Antibody Fv variants against a TIGR02450 family Trp-rich protein from Burkholderiaceae

Target sequence: MPQDQNFVDVKKLHHSKWTAVTPIERQKHFMVVQVIVPEDGSPIRQVVIEAVLTRQQKTIEWRSLKSREHWRSGWS

Starting Fv, with the heavy chain (HC) and light chain (LC) each numbered sequentially: VH: EVQLQQSGAELVRPGALVKLSCKASGFTFSTGFIHWVKQRPEQGLEWIGWILIIDDDAIYDPRFRGKASITADTSSNTAYLQLSSLTSEDAAVYYCATEDIDSSPFNMYWGQGTTLTVSA VL: DIQMTQSPSSLFASLGGKVTITCKASQDIRKNLAWFQHKPGKGPRLLIHYASTLLPGIPSRFSGSGSGRDYSFSISNLEPEDIATYYCLQLKQPFTFGGGTKLEIK

Folding the sequences together gives this model.
Amino acid sequence: MPQDQNFVDVKKLHHSKWTAVTPIERQKHFMVVQVIVPEDGSPIRQVVIEAVLTRQQKTIEWRSLKSREHWRSGWS
Amino acid sequence: EVQLQQSGAELVRPGALVKLSCKASGFTFSTGFIHWVKQRPEQGLEWIGWILIIDDDAIYDPRFRGKASITADTSSNTAYLQLSSLTSEDAAVYYCATEDIDSSPFNMYWGQGTTLTVSA
Amino acid sequence: DIQMTQSPSSLFASLGGKVTITCKASQDIRKNLAWFQHKPGKGPRLLIHYASTLLPGIPSRFSGSGSGRDYSFSISNLEPEDIATYYCLQLKQPFTFGGGTKLEIK
């Protein structure tokens, strides 16, 4: 059943907005601030996402944004 | 057009409490930041903190923790800076500024400033 | 806590000349740095965001560069309207202004 995943368009990752379902360390609303393009030409795997309030950044697998257990698409 | 209208000048006594306001228009308040900045001629600009409106949560420079409290009221599109236990060191011009992270191109807009005088 | 060291604290320059101001961060700020102009009686004006991105309406004689911990800001073809105090601001966390550079033109 398809209902447990967010749709993620890899070509629209940059500046996409995300809400953590379970915020930690005051990190609730996020934006993708960088898409990491591999130098060897392999497909995009990772992005840098920023917690908007704290400006804390972390590198994540973009596919992890598909998890509705952890993320909602957009800011809510 | 983004506008930040700050409250008028304040003259207060040492030990008192003051609440400065910053009314915003021309952008989406709920997804914005409101910054507060202190300006004294000899010390330049000092960032006090900011509130992210959608989080209803604020971050402070450690030097202002316990001194400053930043809040917002989305029904009036107004942010507030509360300063407690006032001393002569708090006499300054206070600016609010907004950052609309949805705007393109990126920009940051400033209020006109509020002068706070603390008289002995 | 991220400290910003801005140099110099003051400058004298000639009309038509060029000045360069630097800011050094205590840690890598990944180009999360802005440059502001501040004139008496007015709120600060954002000139450059993300170390090098010039805001719309800002003359091209303003420029910024840098990465990591080391950033610079230049004004070429100086005009009388450029008399101001200039600040860098690191935007990583927590926010910190540089100490400022007061520019005067002889």

All structures were models of the target–binder complex, and all binding outcomes were predicted from them, not measured.

1. With HC L52→V, D55→M and I59→S, all in CDR-H2, predicted affinity fell sharply from the starting design, which served as the reference. HC L52 had rested against target V52 and L53, HC I59 against target L53, and HC D55 had hydrogen-bonded to target H29. The variant could not be placed reliably, perhaps because it reduced nonpolar cover and removed a hydrogen bond at once.

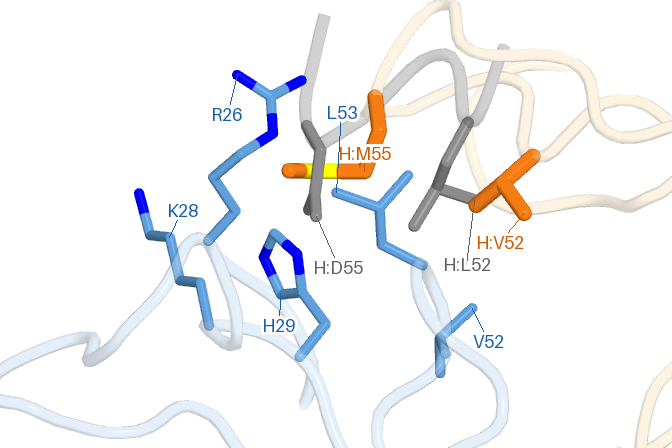
HC D55→M and L52→V near target H29, V52 and L53, with old side chains in gray, new ones in orange and target residues in blue. Here and below, any dashes link polar atoms that lie close in one sampled model; some don't hold up in repeat predictions, and the text doesn't count them.

2. HC F33→Q and I54→Q with LC Q93→T were strongly disfavored by the calculation. HC F33 in CDR-H1 had lain against target V52, and HC I54 in CDR-H2 against target H29 and W75, while LC Q93 in CDR-L3 had no consistent partner. No dependable complex emerged. Polar amides may have suited these largely nonpolar contacts poorly.

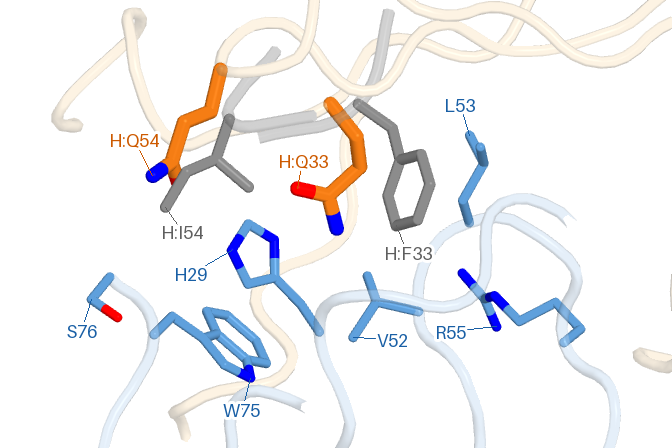
HC I54→Q and F33→Q beside target H29, V52 and W75.

3. Combining HC F33→T, D55→E and I59→T decreased predicted affinity greatly. The threonines replaced larger hydrophobic residues at target V52 and L53, and the glutamate lengthened the acid facing target H29. The binding geometry was uncertain, and no single edit could be blamed.

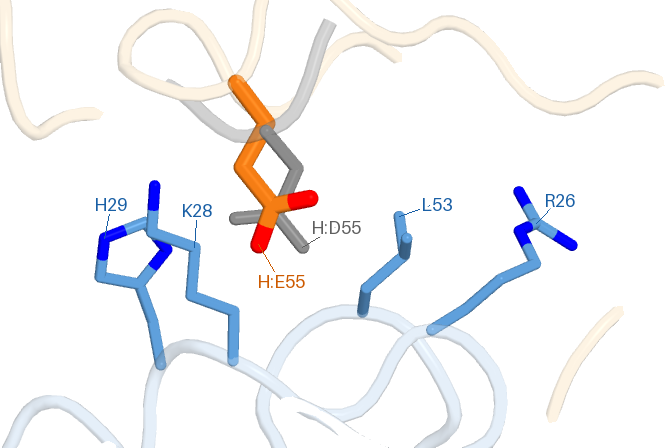
HC D55→E with target R26, K28, H29 and L53.

4. For HC L52→K and E99→D with LC F95→Y, predicted affinity fell, and the Fv bound in a different orientation. HC K52 left target V52 and L53 for target M31 and a salt bridge with target E50. The shorter HC D99 in CDR-H3 lost the salt bridge to target R55 and only grazed target W75. In CDR-L3, LC Y95 traded contact with target R55 for a hydrogen bond to target K17. The new polar pairs apparently did not repay what was lost.

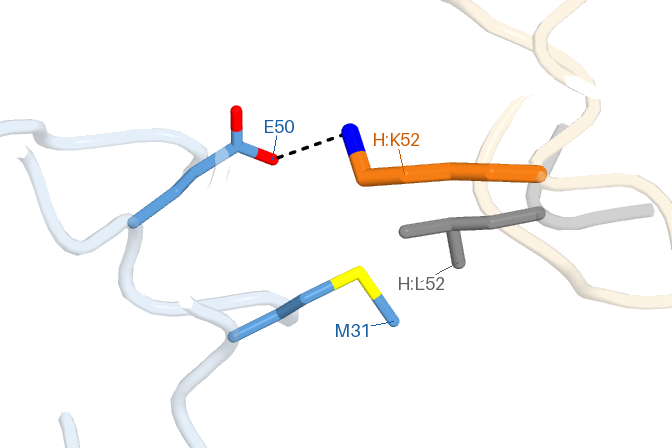
HC L52→K near target M31 and E50, with the old binder laid onto the new pose.

5. The calculation disfavored HC I54→W with LC K92→W and F95→W. The binding mode changed, with HC W54 meeting target R55 instead of H29 and W75. In CDR-L3, LC K92 had only skimmed target R55, whereas LC W92 lay against target S16, W18 and S73 and made a backbone hydrogen bond with target K17. LC W95 gave up target R55 for a faint contact with target K17. The bulky rings may not have fitted the original arrangement.

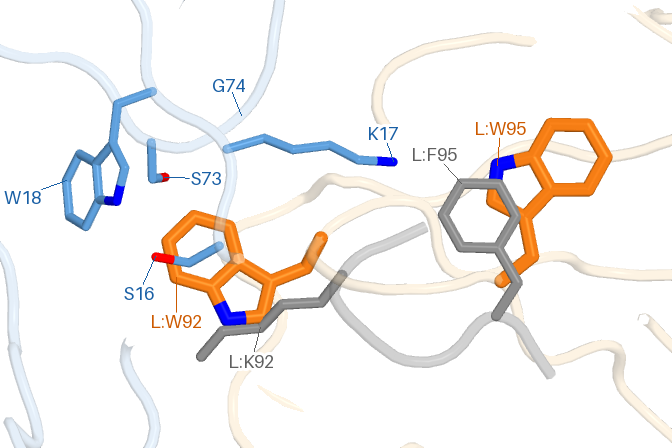
LC K92→W and F95→W near target S16, K17, W18 and S73, with the old binder laid onto the new pose.

6. HC D102→G alone decreased predicted affinity. The CDR-H3 aspartate had formed a salt bridge with target K17, while glycine only brushed target H15 and M31. Losing the charge pair was a likely cost, and glycine may also have loosened the loop.

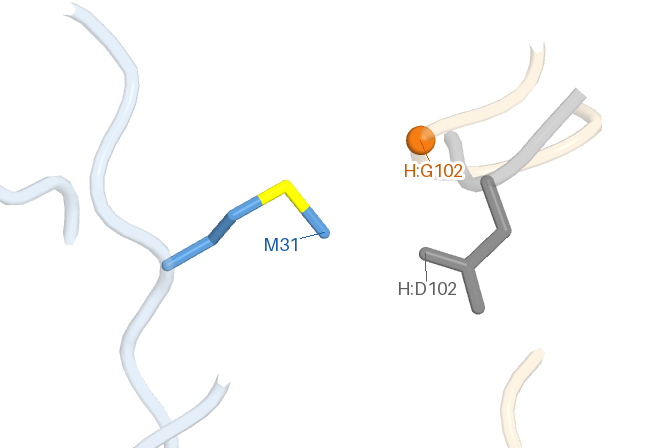
HC D102→G near target M31, with the old binder laid onto the new pose.

7. Predicted affinity fell with HC D57→Q. This CDR-H2 position kept its contact with target L53, but its salt bridge to target R26 became a hydrogen bond from a neutral amide. HC I59 gained contact with target T54 without making up the difference. The arginine therefore seemed to prefer a negatively charged partner.

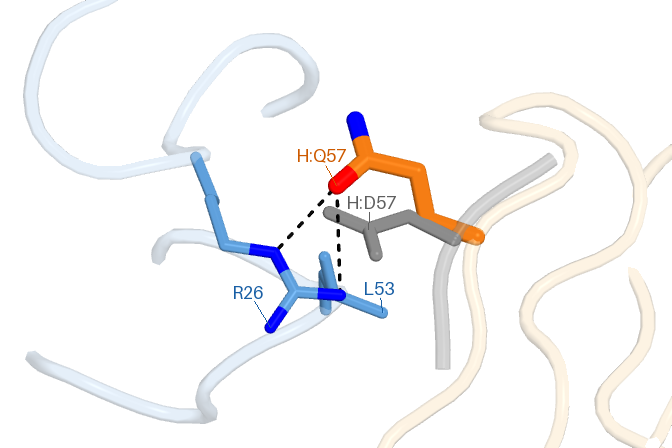
HC D57→Q beside target R26 and L53.

8. HC W50→V, D55→F and D57→Q together brought a large decrease in predicted affinity. HC W50 in CDR-H2 had covered target L53 and R55 and hydrogen-bonded to the target L53 backbone, which a valine side chain cannot do. The acids facing target H29 and R26 were removed too, and the model found no convincing placement.

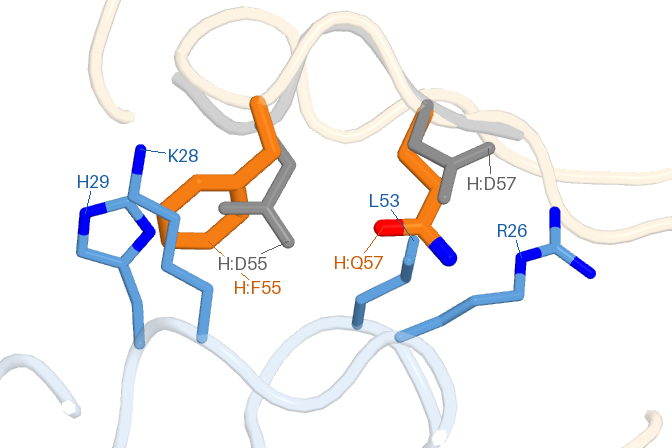
HC D55→F and D57→Q near target R26, H29 and L53, with the variant laid onto the earlier design's pose.

9. HC D57→G and A58→G with LC K92→N were disfavored by the calculation. HC G57 lost the salt bridge and barely reached target R26 and L53, although HC G58 kept the backbone hydrogen bond to target R26. LC N92 lost the marginal contact with target R55. CDR-H2 also rearranged: HC L52 left target V52 and L53 for H29, HC D55 settled against target H29, and HC I54 reached target S76. Adjacent glycines may have made the loop too flexible.

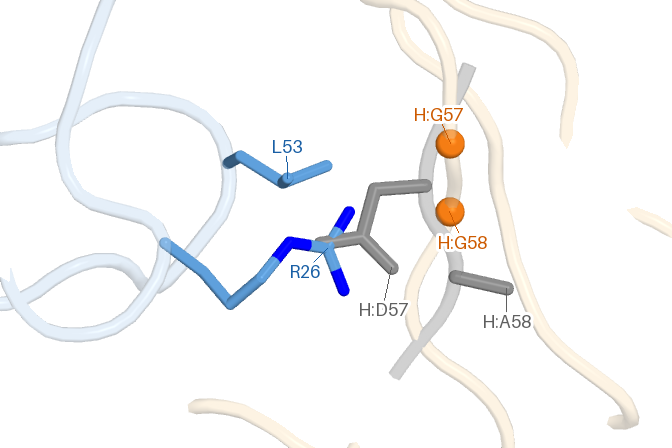
HC D57→G and A58→G beside target R26 and L53.

10. Predicted affinity decreased with HC D55→N. Asparagine is nearly the same shape as aspartate, yet it lay against target H29 without the hydrogen bond. New contacts from HC L52 to target H29 and HC I59 to target T54 did not compensate. A carboxylate was probably the better partner for the histidine, especially with basic target R26 and K28 nearby.

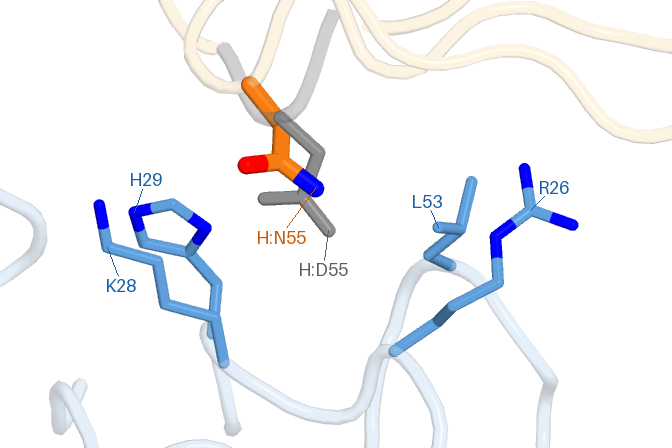
HC D55→N with target R26, K28, H29 and L53.

11. LC F95→M left predicted affinity essentially unchanged. Methionine made much less contact with target R55 than the ring had, but LC Q93 now met that arginine, possibly offsetting the loss. An aromatic residue did not appear essential here. The starting design remained the reference.

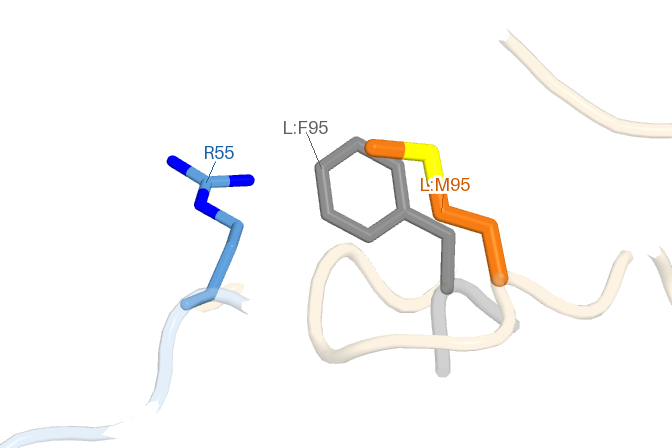
LC F95→M beside target R55.

12. With HC F33→W and D57→Y plus LC L91→Q, predicted affinity fell steeply. The edits enlarged the ring at target V52, removed the acid paired with target R26, and made a CDR-L3 residue at the fringe of target R55 polar. No reliable complex was obtained, so crowding and lost charge pairing remained only possible causes.

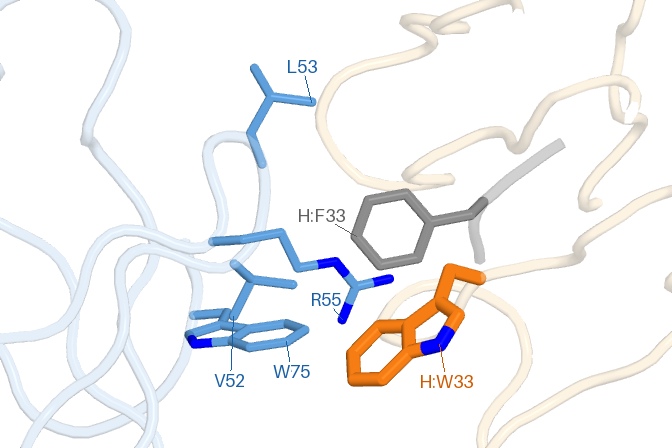
HC F33→W near target V52, L53, R55 and W75.

13. With HC F33→L alone, predicted affinity rose sharply. Leucine gave up the ring's contact with target V52 and only grazed target R55, so the contacts did not explain the gain. A smaller but still hydrophobic side chain may have let the neighboring loops settle better. That would fit the earlier results with polar glutamine and threonine and bulky tryptophan, though each had come with other edits. This variant became the reference.

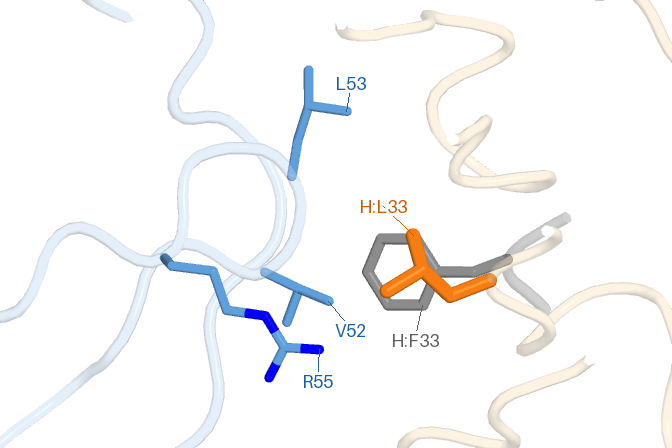
HC F33→L near target V52, L53 and R55.

14. The calculation strongly disfavored HC W50→V, L52→R and I101→W relative to the new reference. The edits removed the indole that bonded to the target L53 backbone, put a charge at target V52 and L53, and enlarged a CDR-H3 residue that had fitted against target V52 and W75. The variant had no well-defined binding mode, and any of these changes could have contributed.

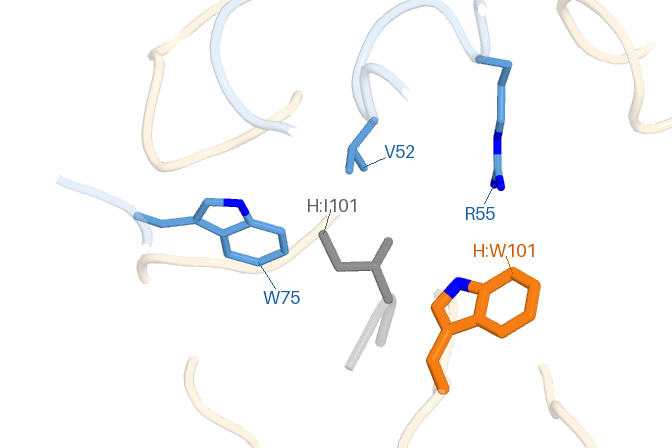
HC I101→W near target V52, R55 and W75, with the variant laid onto the earlier design's pose.

15. HC T31→F, L52→Q and A58→T caused a large fall in predicted affinity. In CDR-H1, HC F31 kept the contact with target W75 and added target K17. HC Q52 still met target V52 and L53, HC T58 retained the backbone hydrogen bond to target R26, and HC I59 gained target T54. The contact pattern did not account for the fall, although burying a polar amide against valine and leucine may have been costly.

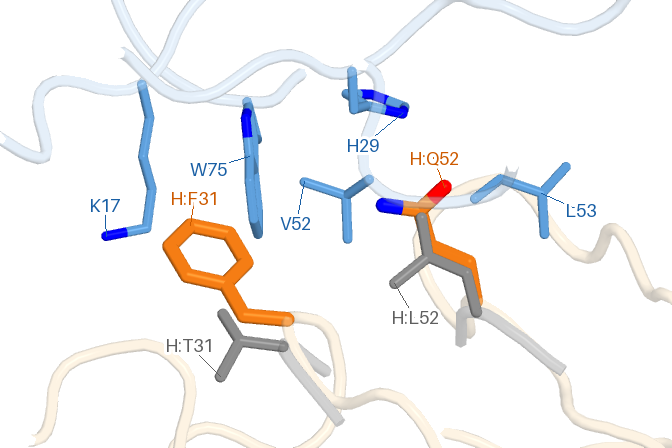
HC L52→Q and T31→F near target K17, V52, L53 and W75.

16. With HC D55→E and D102→G plus LC Q93→V, predicted affinity increased. The longer HC E55 lay against target H29 and hydrogen-bonded to its backbone as well as its side chain. LC V93 met target R55, where glutamine had made no lasting contact, and HC I59 gained target T54. HC G102 lost the salt bridge to target K17 and only skimmed target M31. Since that edit had been disfavored alone in variant 6, the other two plausibly supplied the gain, but neither was isolated. All three were carried into the new reference.

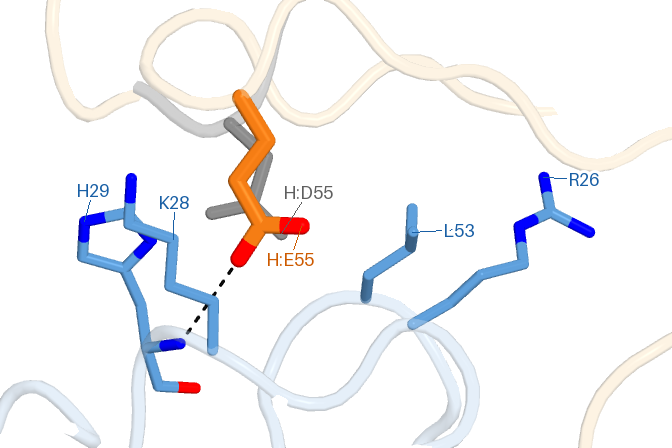
HC D55→E with target R26, K28, H29 and L53.

17. Predicted affinity held about level with HC I101→L. In the current reference, the isoleucine lay against target M31 and W75. Leucine kept W75 and exchanged M31 for target V52, apparently an even trade between hydrophobic contacts. The edit was not kept.

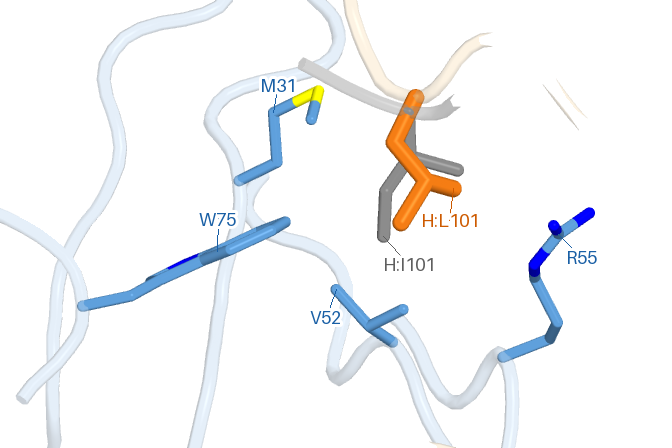
HC I101→L among target M31, V52, R55 and W75.

18. HC I53→P was neither favored nor disfavored by the calculation. Neither residue engaged the target consistently from this CDR-H2 position. Contacts from HC I54 to target W75 and HC I59 to target T54 disappeared at no clear cost, suggesting that they were individually minor. The reference was unchanged.

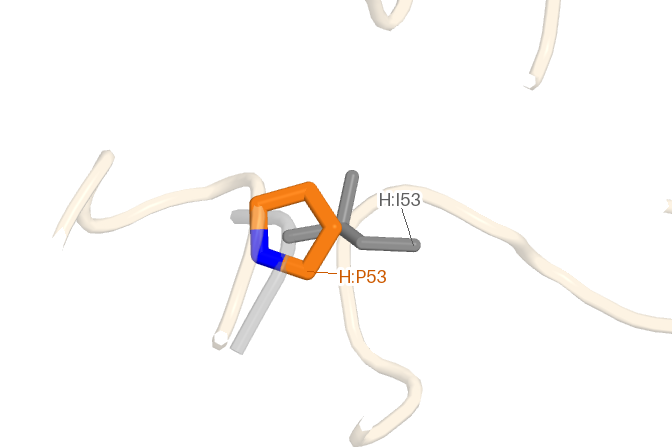
HC I53→P, with no target residue close enough to be drawn.

The best design was variant 16, carrying HC F33→L, D55→E and D102→G and LC Q93→V. Its modelled interface was confident, and its predicted affinity was far above that of the start.

Final sequence: VH: EVQLQQSGAELVRPGALVKLSCKASGFTFSTGLIHWVKQRPEQGLEWIGWILIIEDDAIYDPRFRGKASITADTSSNTAYLQLSSLTSEDAAVYYCATEDIGSSPFNMYWGQGTTLTVSA VL: DIQMTQSPSSLFASLGGKVTITCKASQDIRKNLAWFQHKPGKGPRLLIHYASTLLPGIPSRFSGSGSGRDYSFSISNLEPEDIATYYCLQLKVPFTFGGGTKLEIK

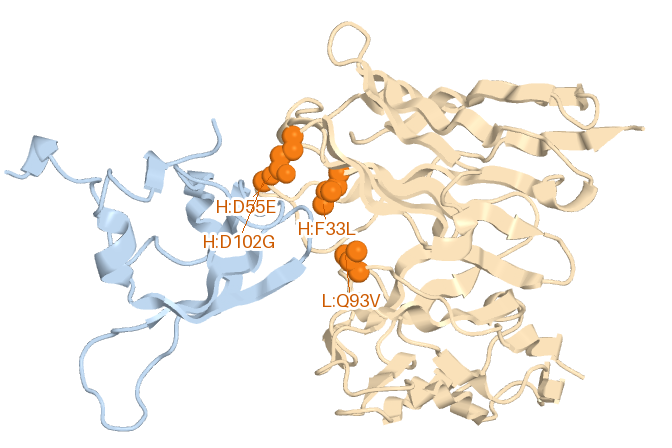
The whole final complex, with the target pale blue, the binder pale orange and side chains that differ from the start as orange spheres.

The predictions favored an interface carried mainly by CDR-H2. HC W50, L52 and I59 covered the target loop from V52 to T54, with HC W50 also bonding to the target L53 backbone. Every variant that replaced one of these was disfavored, though always alongside other edits. Acids were favored at HC 57 for target R26 and at HC 55 for target H29, where the best design had glutamate, and the HC A58 backbone also held target R26. HC T31, I54 and I101 met target W75, with leucine serving equally well at HC 101. LC V93 contacted target R55, while the starting salt bridges from HC E99 and D102 were absent from the final interface. The clearest single preference was for leucine over phenylalanine at HC 33.

The predictions argued against neutralizing the acids at HC 55 and 57, and against removing HC D102 on its own. Less directly, they argued against polar or charged residues at HC 52, adjacent glycines in CDR-H2, and extra tryptophans around the interface.